Antibody Fv variants against a BrnT family toxin

The starting design was an antibody Fv modelled against a largely acidic face of a BrnT family toxin. All structures and outcomes here came from a prediction model, and no binding was measured.

Starting design: VH: QVQLQQSGTELMRPGASVKISCKAFGYTFTGGKLNWMKQRPGQGLDWIGYIRPSNEKATNNRKFKGKATLTVDRSSSTAYMELSSLTSEDSAVYYCARHGASGIAFAYWGQGTLVTVSA VL: DIVLTQSPTYLAVSLGQRATISCRASESVRLSLVDLVHWYQQKPGQPPKLLIYRASKLASGIPARFSGSGSRTDFTLTINPVETDDVATYYCQQLLKRPVTFGSGTKLEIK

Target: MRVEGFLWDDDNVEHIARHDVYPFEVEEVFEARNYTYRVKGKRGDERFVTLGQTLDSRYLTVVWALREKLVYVITARDSTQSERRLLQKRGKGRR

Here is the predicted structure of the unmutated complex.
């Protein structure tokens, strides 16, 4: 999936910090091989899940919403074992 | 409540190796990166790298590749930094540090470990 | 690497006056709506202590006479009024990109 950048604010920076995730780790996931799929939020709103690895081999699961042409990160956490397997099976390189 | 306790002063000879420790208290050790910094006398701080205890993977500043090796022992909630092939340039205070829950700034620091390398 | 240059290197201020410390980044440390610059105080023989995070937010337990401002490349730490307890070295730090880097430091003294 192609996006034009990220939207970072105090709220989402603080939220992902609770999972020991830095903004640059999220951006690394999007820059490399990843797998993105659509999901519905709790209120039926459109959301996306991106699975990938950081430059130092941390597997992250990023839940985000599209705001204009920007990624708004809702949460980011370490991937589960099943999410890691899904990435391995369906992951795509980034050009 | 969060506390990082470092090992004591090390007096070393050139060419030796030294391993210093940082024991964590008051939080889930596998829940956060542990960073290391170097400070030479009268100088600023250099970031050495961090290690994630949850997967035991480390990231080093390129400046310290081959010099510093970061490890953890999850059973004792202790992080280690090994400095190899010591020279006088390695004489410094070394700190471990962790970011706080509400931000990504280093809110918690160990007390520091002085390493002195002399002929 | 992002280089952080602090000025002045040494600062002497009278008790009760305002101290202003500058940090300039070699490239923007702004990430959309936030600046990933932090300020630390360090007294001799002690580890650094967090004062301000993300440019302007006061850390827990830090007196309100400390404040931070600025954005992108130019940041300021202000101490007003200066007290004897403020004699220390002050560092800025960025966490936008690897490697994490610190400023050169500013040593505050009382006139």
């Amino acid at each position: 999936m192609r996006v034009e950048g990220f939207l970072w604010d105090d709220d989402n920076v603080e939220h992902i910090a609770r999972h020991d995730v830095y903004p640059f780790e999220v951006e690394e996931v999007f820059e490399a091989r990843n797998y993105t799929y659509r999901v519905k939020g709790k209120r039926g709103d459109e959301r996306f899940v991106t699975l990938g690895q950081t430059l130092d081999s941390r597997y992250l699961t990023v839940v985000w919403a599209l705001r204009e042409k920007l990624v708004y990160v809702i949460t980011a956490r370490d991937s589960t074992q099943s999410e890691r397997r899904l990435l391995q099976k369906r992951g795509k390189g980034r050009r | 409540q969060v506390q990082l306790q470092q090992s004591g002063t090390e007096l070393m000879r050139p060419g030796a190796s030294v391993k210093i420790s940082c024991k964590a208290f008051g939080y889930t050790f596998t829940g956060g990166k542990l960073n290391w910094m170097k400070q030479r006398p009268g100088q600023g701080l250099d970031w050495i790298g961090y290690i994630r205890p949850s997967n035991e993977k480390a990231t080093n500043n390129r400046k310290f590749k081959g010099k510093a090796t970061l490890t953890v022992d999850r059973s004792s909630s202790t992080a280690y930094m090994e400095l190899s092939s010591l020279t006088s340039e390695d004489s410094a205070v070394y700190y471990c540090a962790r970011h706080g829950a509400s931000g990504i700034a280093f809110a918690y620091w160990g007390q520091g470990t002085l390493v002195t390398v002399s002929a | 690497d992002i280089v952080l240059t602090q000025s002045p290197t040494y600062l002497a201020v009278s008790l009760g006056q305002r101290a202003t410390i500058s940090c300039r980044a070699s490239e923007s440390v702004r990430l959309s709506l936030v600046d990933l610059v932090h300020w630390y105080q360090q007294k001799p023989g002690q580890p650094p202590k967090l004062l301000i995070y993300r440019a302007s937010k006061l850390a827990s337990g830090i007196p309100a006479r400390f404040s931070g401002s600025g954005s992108r490349t130019d940041f300021t730490l202000t101490i007003n009024p200066v007290e004897t307890d403020d004699v220390a070295t002050y560092y800025c730090q960025q966490l936008l990109k690897r490697p994490v880097t610190f400023g050169s430091g500013t040593k505050l003294e009382i006139k």

H: and L: mark the binder's heavy and light chains, and target residues have no prefix. Numbering runs sequentially along each chain rather than by an antibody scheme.

CDR-L1 lay along the target's F6–D10 stretch, while H:H99, H:I104 and L:L95 gathered around Y22. Salt bridges joined H:K33 to D20 and E25, L:R54 to D10 and E14, L:K57 to D10, and L:R98 to E28 and D56.

1. H:N55Q lengthened a CDR-H2 residue that grazed S57. The variant scored about level with the parent sequence and was set aside. The glutamine brushed D78 instead, and the hydrogen bond from H:T59 to D56 disappeared at no evident cost.

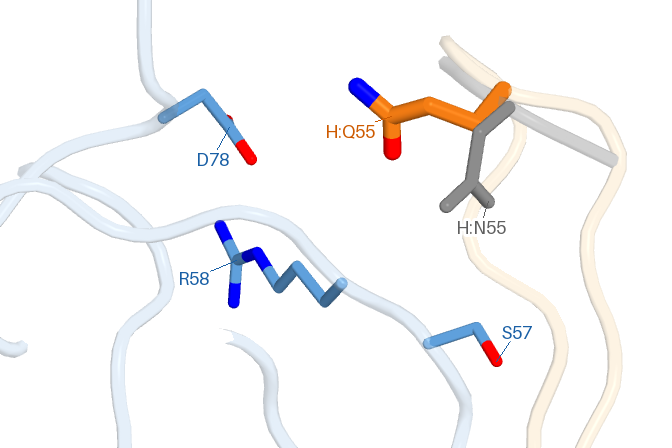
H:N55Q with S57, R58 and D78, showing the old side chain in gray, the new one in orange and target residues in blue. Only one of the repeated predictions is pictured each time, with dashes for its possible hydrogen bonds; some don't hold up in repeat predictions, and the text doesn't count them.

2. H:G31V/L:R98K changed a CDR-H1 glycine skimming D20 and the CDR-L3 arginine that rested on F24 and bridged to E28 and D56. Predicted binding was worse. The valine packed against D20, but the lysine held only E28. Losing arginine's broad, charged head was a plausible cause, though neither swap was tested alone.

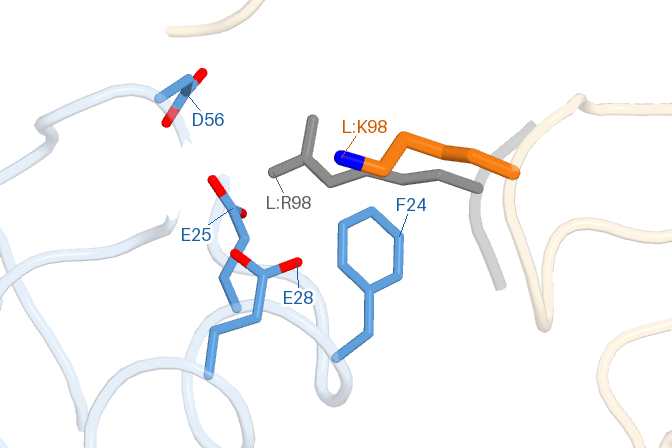
L:R98K with F24, E25, E28 and D56.

3. H:Y50R/L:R54F replaced a CDR-H2 tyrosine hydrogen-bonded to D56 and a CDR-L2 arginine that paired with D10 and E14 and leaned on V13. The variant was far inferior by the score. The model could not place it reliably, so its contacts were unreadable. Removing a positive charge from that acidic patch may have contributed.

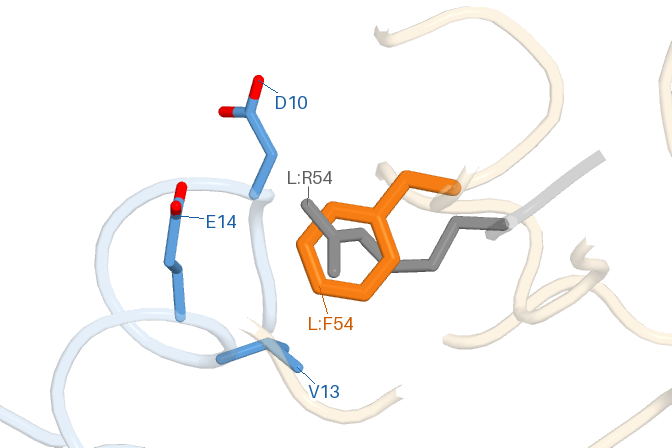
L:R54F with D10, V13 and E14.

4. L:L31R/L:R98T altered the CDR-L1 leucine lying against W8 and P23, plus the arginine spanning F24, E28 and D56. By the model, this variant was far less likely to bind, and no dependable pose emerged. A charge in a hydrophobic contact, a threonine unable to form salt bridges, or both could have been responsible.

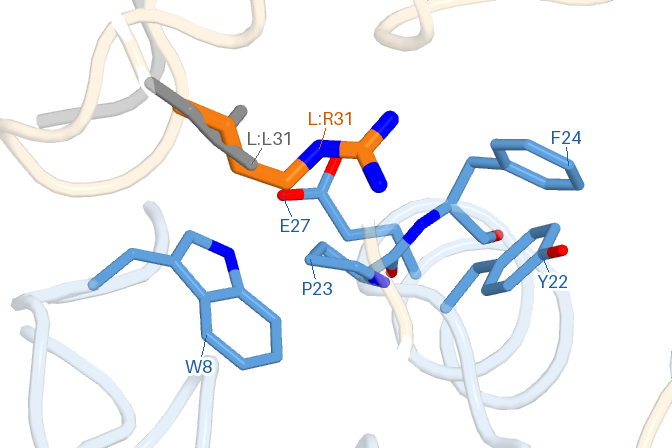
L:L31R, laid onto the parent sequence's pose, with W8, Y22, P23, F24 and E27.

5. L:L36D/L:L95N made two leucines polar, one in CDR-L1 just reaching P23 and one in CDR-L3 packed against Y22. The modelled interaction got weaker. The aspartate found no lasting contact and the asparagine only grazed Y22, suggesting that this ring-rich patch preferred nonpolar partners.

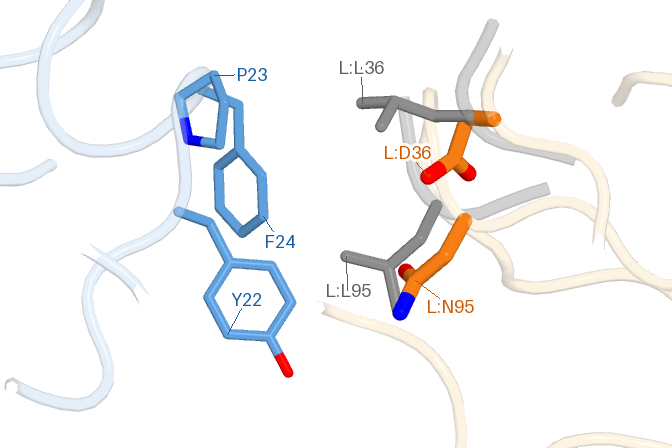
L:L36D/L:L95N with Y22, P23 and F24.

6. L:L33F enlarged a CDR-L1 residue that touched L7 and D9 and shared a backbone hydrogen bond with W8. Predicted binding was essentially unchanged, and the parent sequence stayed. The phenylalanine lost D9 but kept L7 and the backbone bond, which probably depended little on the side chain.

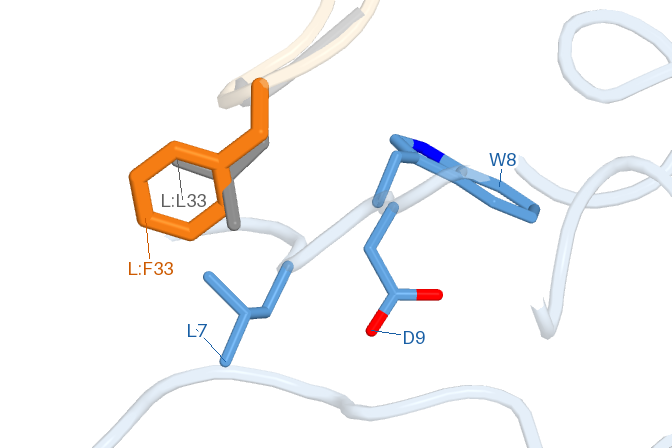
L:L33F with L7, W8 and D9.

7. H:G32Y added a ring where a CDR-H1 glycine had scarcely reached D20. The swap was predicted to stabilize the complex and entered the parent sequence. The tyrosine packed against D20, apparently adding contact surface without disturbing its neighbours.

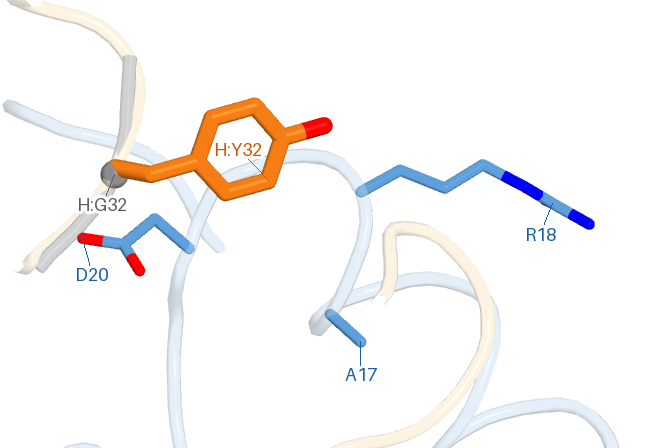
H:G32Y with A17, R18 and D20.

8. L:S32A removed the hydroxyl from a CDR-L1 serine that hydrogen-bonded to the backbone of F6 and W8 and nestled against L7 and W8. The variant was predicted to bind far worse. Alanine kept the packing but lost the hydrogen bonds, and elsewhere H:I104 slipped off P23 and L:L95 off F24. The hydroxyl therefore seemed to anchor this loop to the target's backbone.

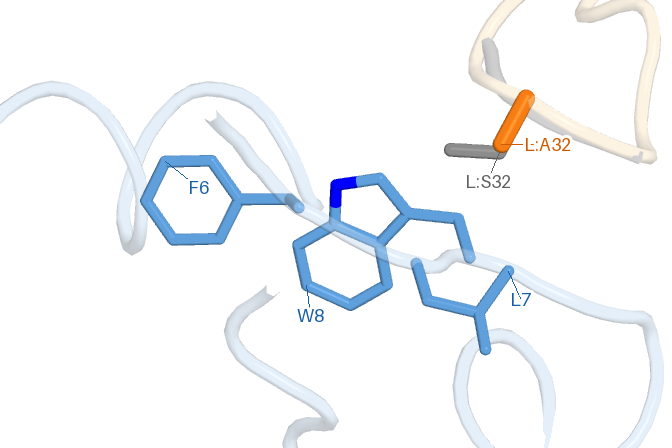
L:S32A with F6, L7 and W8.

9. H:S102E/H:I104L changed CDR-H3, where the serine brushed E14 and A17 and the isoleucine sat against A17, Y22 and P23. Superior by the score, this variant became the parent sequence. The leucine kept the same partners and the glutamate had no persistent contact, so the contacts did not explain the gain.

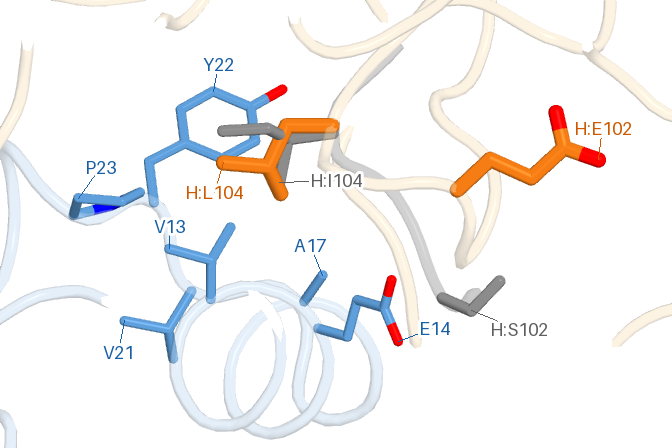
H:S102E/H:I104L with V13, E14, A17, V21, Y22 and P23.

10. H:A101P/L:L36F replaced a CDR-H3 alanine at the fringe of E14 and R18 and the leucine just reaching P23. The modelled interaction got stronger, and both swaps were carried forward. The phenylalanine packed against V13 and P23, while L:L31 gave up P23 and L:V34 gave up D10. The proline only skimmed E14 and A17. Fuller hydrophobic packing or a stiffer CDR-H3 could have helped, but the two were not separated.

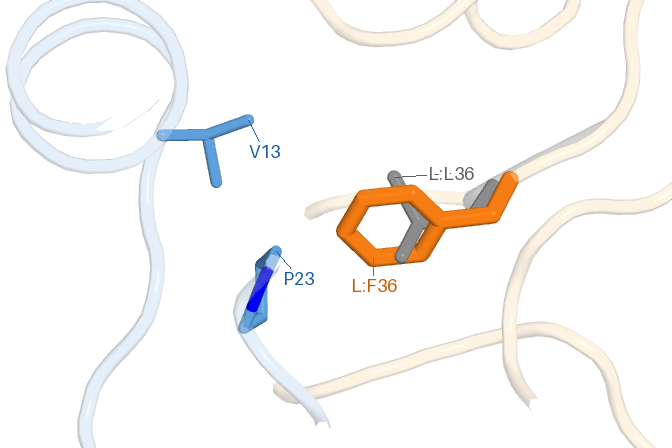
L:L36F with V13 and P23.

11. L:K97L removed the charge from a CDR-L3 residue that glanced off F24. It was predicted to destabilize the complex. The leucine made no stable contact, and H:H99 lost its packing against A17. The lysine may have offered longer-range attraction to the acidic target, although its direct contacts gave little explanation.

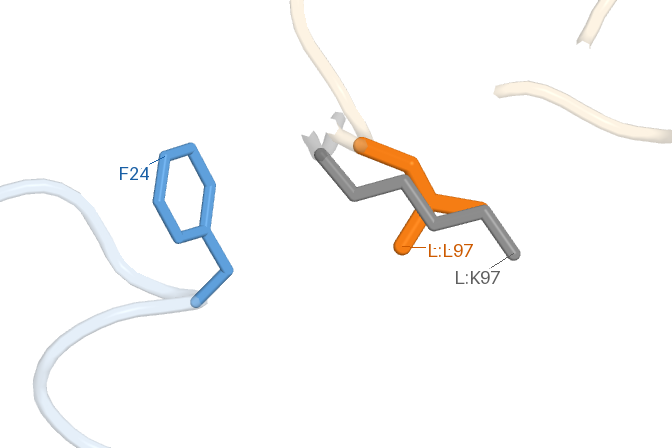
L:K97L with F24.

12. L:L96T/L:K97R changed adjacent CDR-L3 residues, each in faint contact with F24. The variant was inferior by the score. Both new residues still grazed F24, leaving the drop unexplained. Keeping a positive charge at L:97 was not enough to protect this pair.

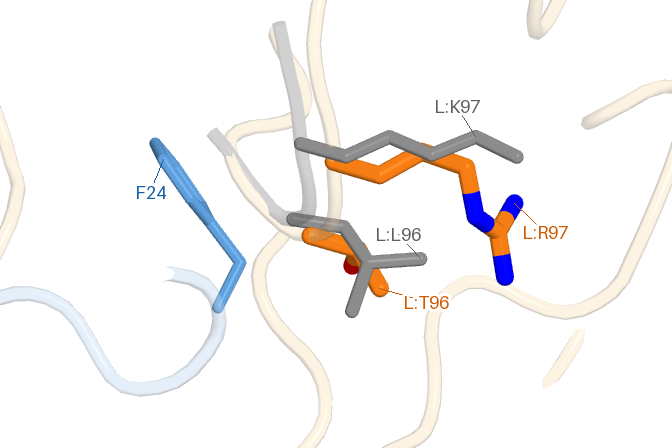
L:L96T/L:K97R with F24.

13. H:Y32D/L:L31Y exchanged the tyrosine resting on D20 and the leucine resting on W8. The model made this variant less likely to bind. The aspartate still touched D20, bringing like charges together. The new tyrosine packed against F6, W8 and E27 and hydrogen-bonded to the F6 backbone, while L:S32 lost its bonds to F6 and W8. Repulsion or the disturbed serine anchor may have outweighed the added packing.

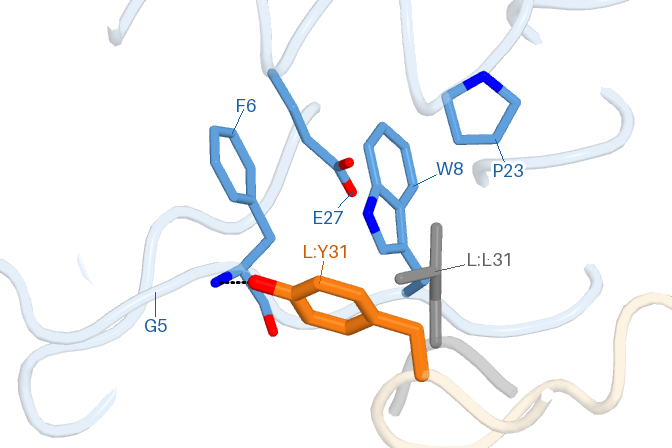
L:L31Y with G5, F6, W8, P23 and E27.

14. H:L104P/L:R98Y replaced the leucine covering Y22 and P23 and the arginine engaging F24, E28 and D56. The modelled interaction became much weaker. The proline kept only Y22 and the tyrosine only F24, while H:K33 lost its bridge to E25. As in earlier L:R98 variants, missing salt bridges were a likely factor, though proline could also have distorted CDR-H3.

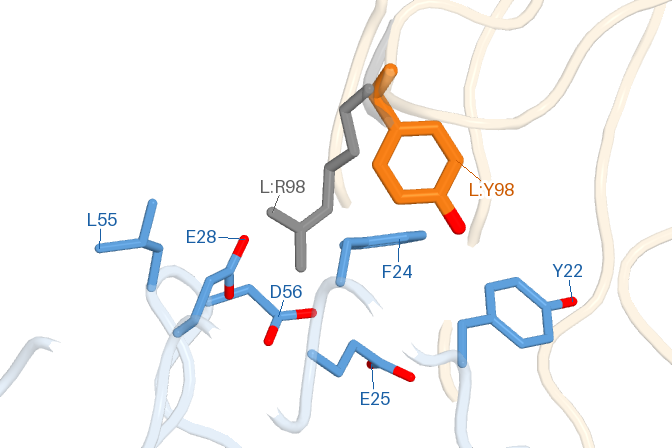
L:R98Y with Y22, F24, E25, E28, L55 and D56.

15. H:R52K/L:R54M changed a CDR-H2 arginine that lay against R58 and paired with D78, along with the arginine bridging D10 and E14. Binding was predicted to be far worse. The lysine kept its predecessor's partners and added a bridge to D20, whereas the methionine merely packed against D10. CDR-H3 also lost packing at A17 and P23. Neutralizing L:R54 looked the likelier cause, but no variant isolated it.

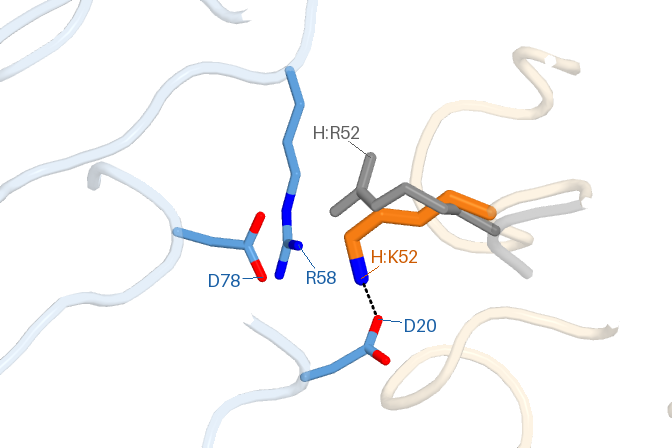
H:R52K with D20, R58 and D78.

16. H:H99N/L:S32T altered a CDR-H3 histidine that touched A17 and Y22 and hydrogen-bonded to D20, plus the serine bonded to F6 and W8. The score hardly moved, and the parent sequence stood. The asparagine lost A17 but hydrogen-bonded to D20 and Y22. The threonine reproduced the serine's contacts, consistent with the hydroxyl being what mattered there.

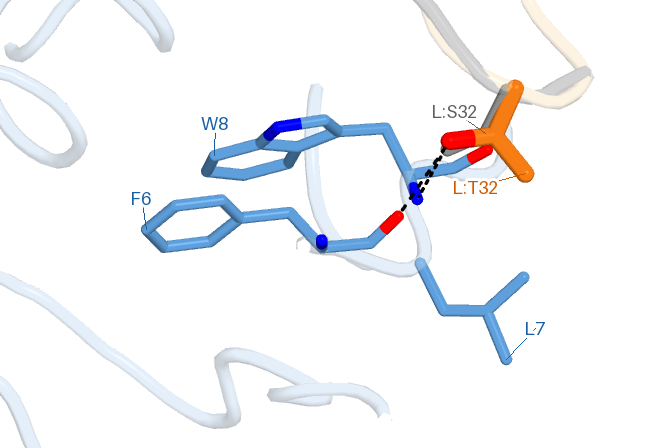
L:S32T with F6, L7 and W8.

17. H:K33R/L:L96M replaced the CDR-H1 lysine engaging D20, Y22 and E25 and a leucine grazing F24. The variant was predicted to bind about equally well and was not adopted. Both new residues preserved the old contacts. Elsewhere, H:Y32 left D20 and L:S32 lost its bond to F6 while keeping W8, losses perhaps offset by H:R52 reaching E25 and L:L95 reaching F24.

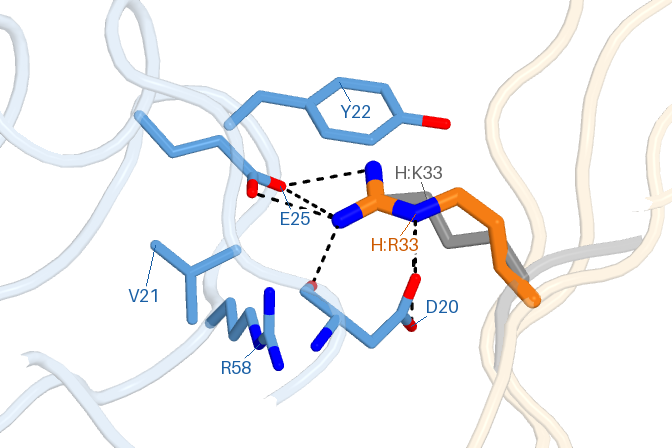
H:K33R with D20, V21, Y22, E25 and R58.

The best design was variant 10, carrying H:G32Y/H:A101P/H:S102E/H:I104L/L:L36F. It was far superior to the start by the score, and its interface was confidently predicted.

Final design: VH: QVQLQQSGTELMRPGASVKISCKAFGYTFTGYKLNWMKQRPGQGLDWIGYIRPSNEKATNNRKFKGKATLTVDRSSSTAYMELSSLTSEDSAVYYCARHGPEGLAFAYWGQGTLVTVSA VL: DIVLTQSPTYLAVSLGQRATISCRASESVRLSLVDFVHWYQQKPGQPPKLLIYRASKLASGIPARFSGSGSRTDFTLTINPVETDDVATYYCQQLLKRPVTFGSGTKLEIK

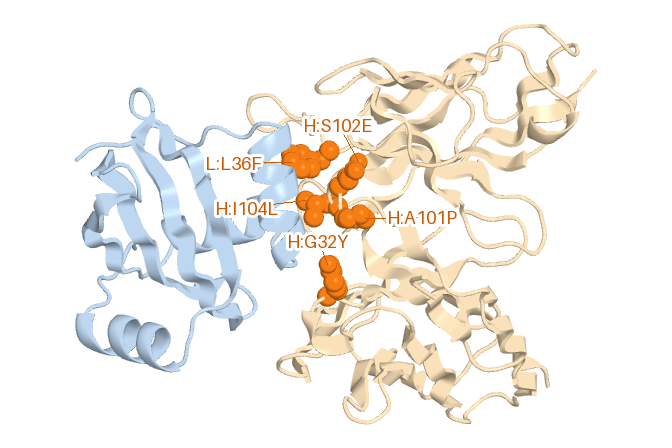
The final complex, with the target in pale blue, the binder in pale orange and side chains that differ from the start as orange spheres.

Against this target, the predictions favored positive side chains facing the acidic patches: lysine or arginine at H:33 for D20 and E25, arginine at L:54 for D10 and E14, and arginine at L:98 for E28 and D56. Every variant that replaced L:R54 or L:R98 fared worse, though always alongside another swap. The clearest single preference was a small hydroxyl-bearing residue at L:32, serine or threonine, to hydrogen-bond with the F6–W8 backbone.

Between those anchors, the predictions favored hydrophobic cover for V13, Y22 and P23, supplied by L:F36, L:L95 and H:L104. Beside D20, they favored tyrosine at H:32 and accepted either histidine or asparagine as the hydrogen-bond partner at H:99. On the evidence of paired swaps, they argued against aspartate at H:32 or L:36, asparagine at L:95, proline at H:104 and larger residues at L:31. They also argued for leaving L:K97 alone, despite its slight contact with the target.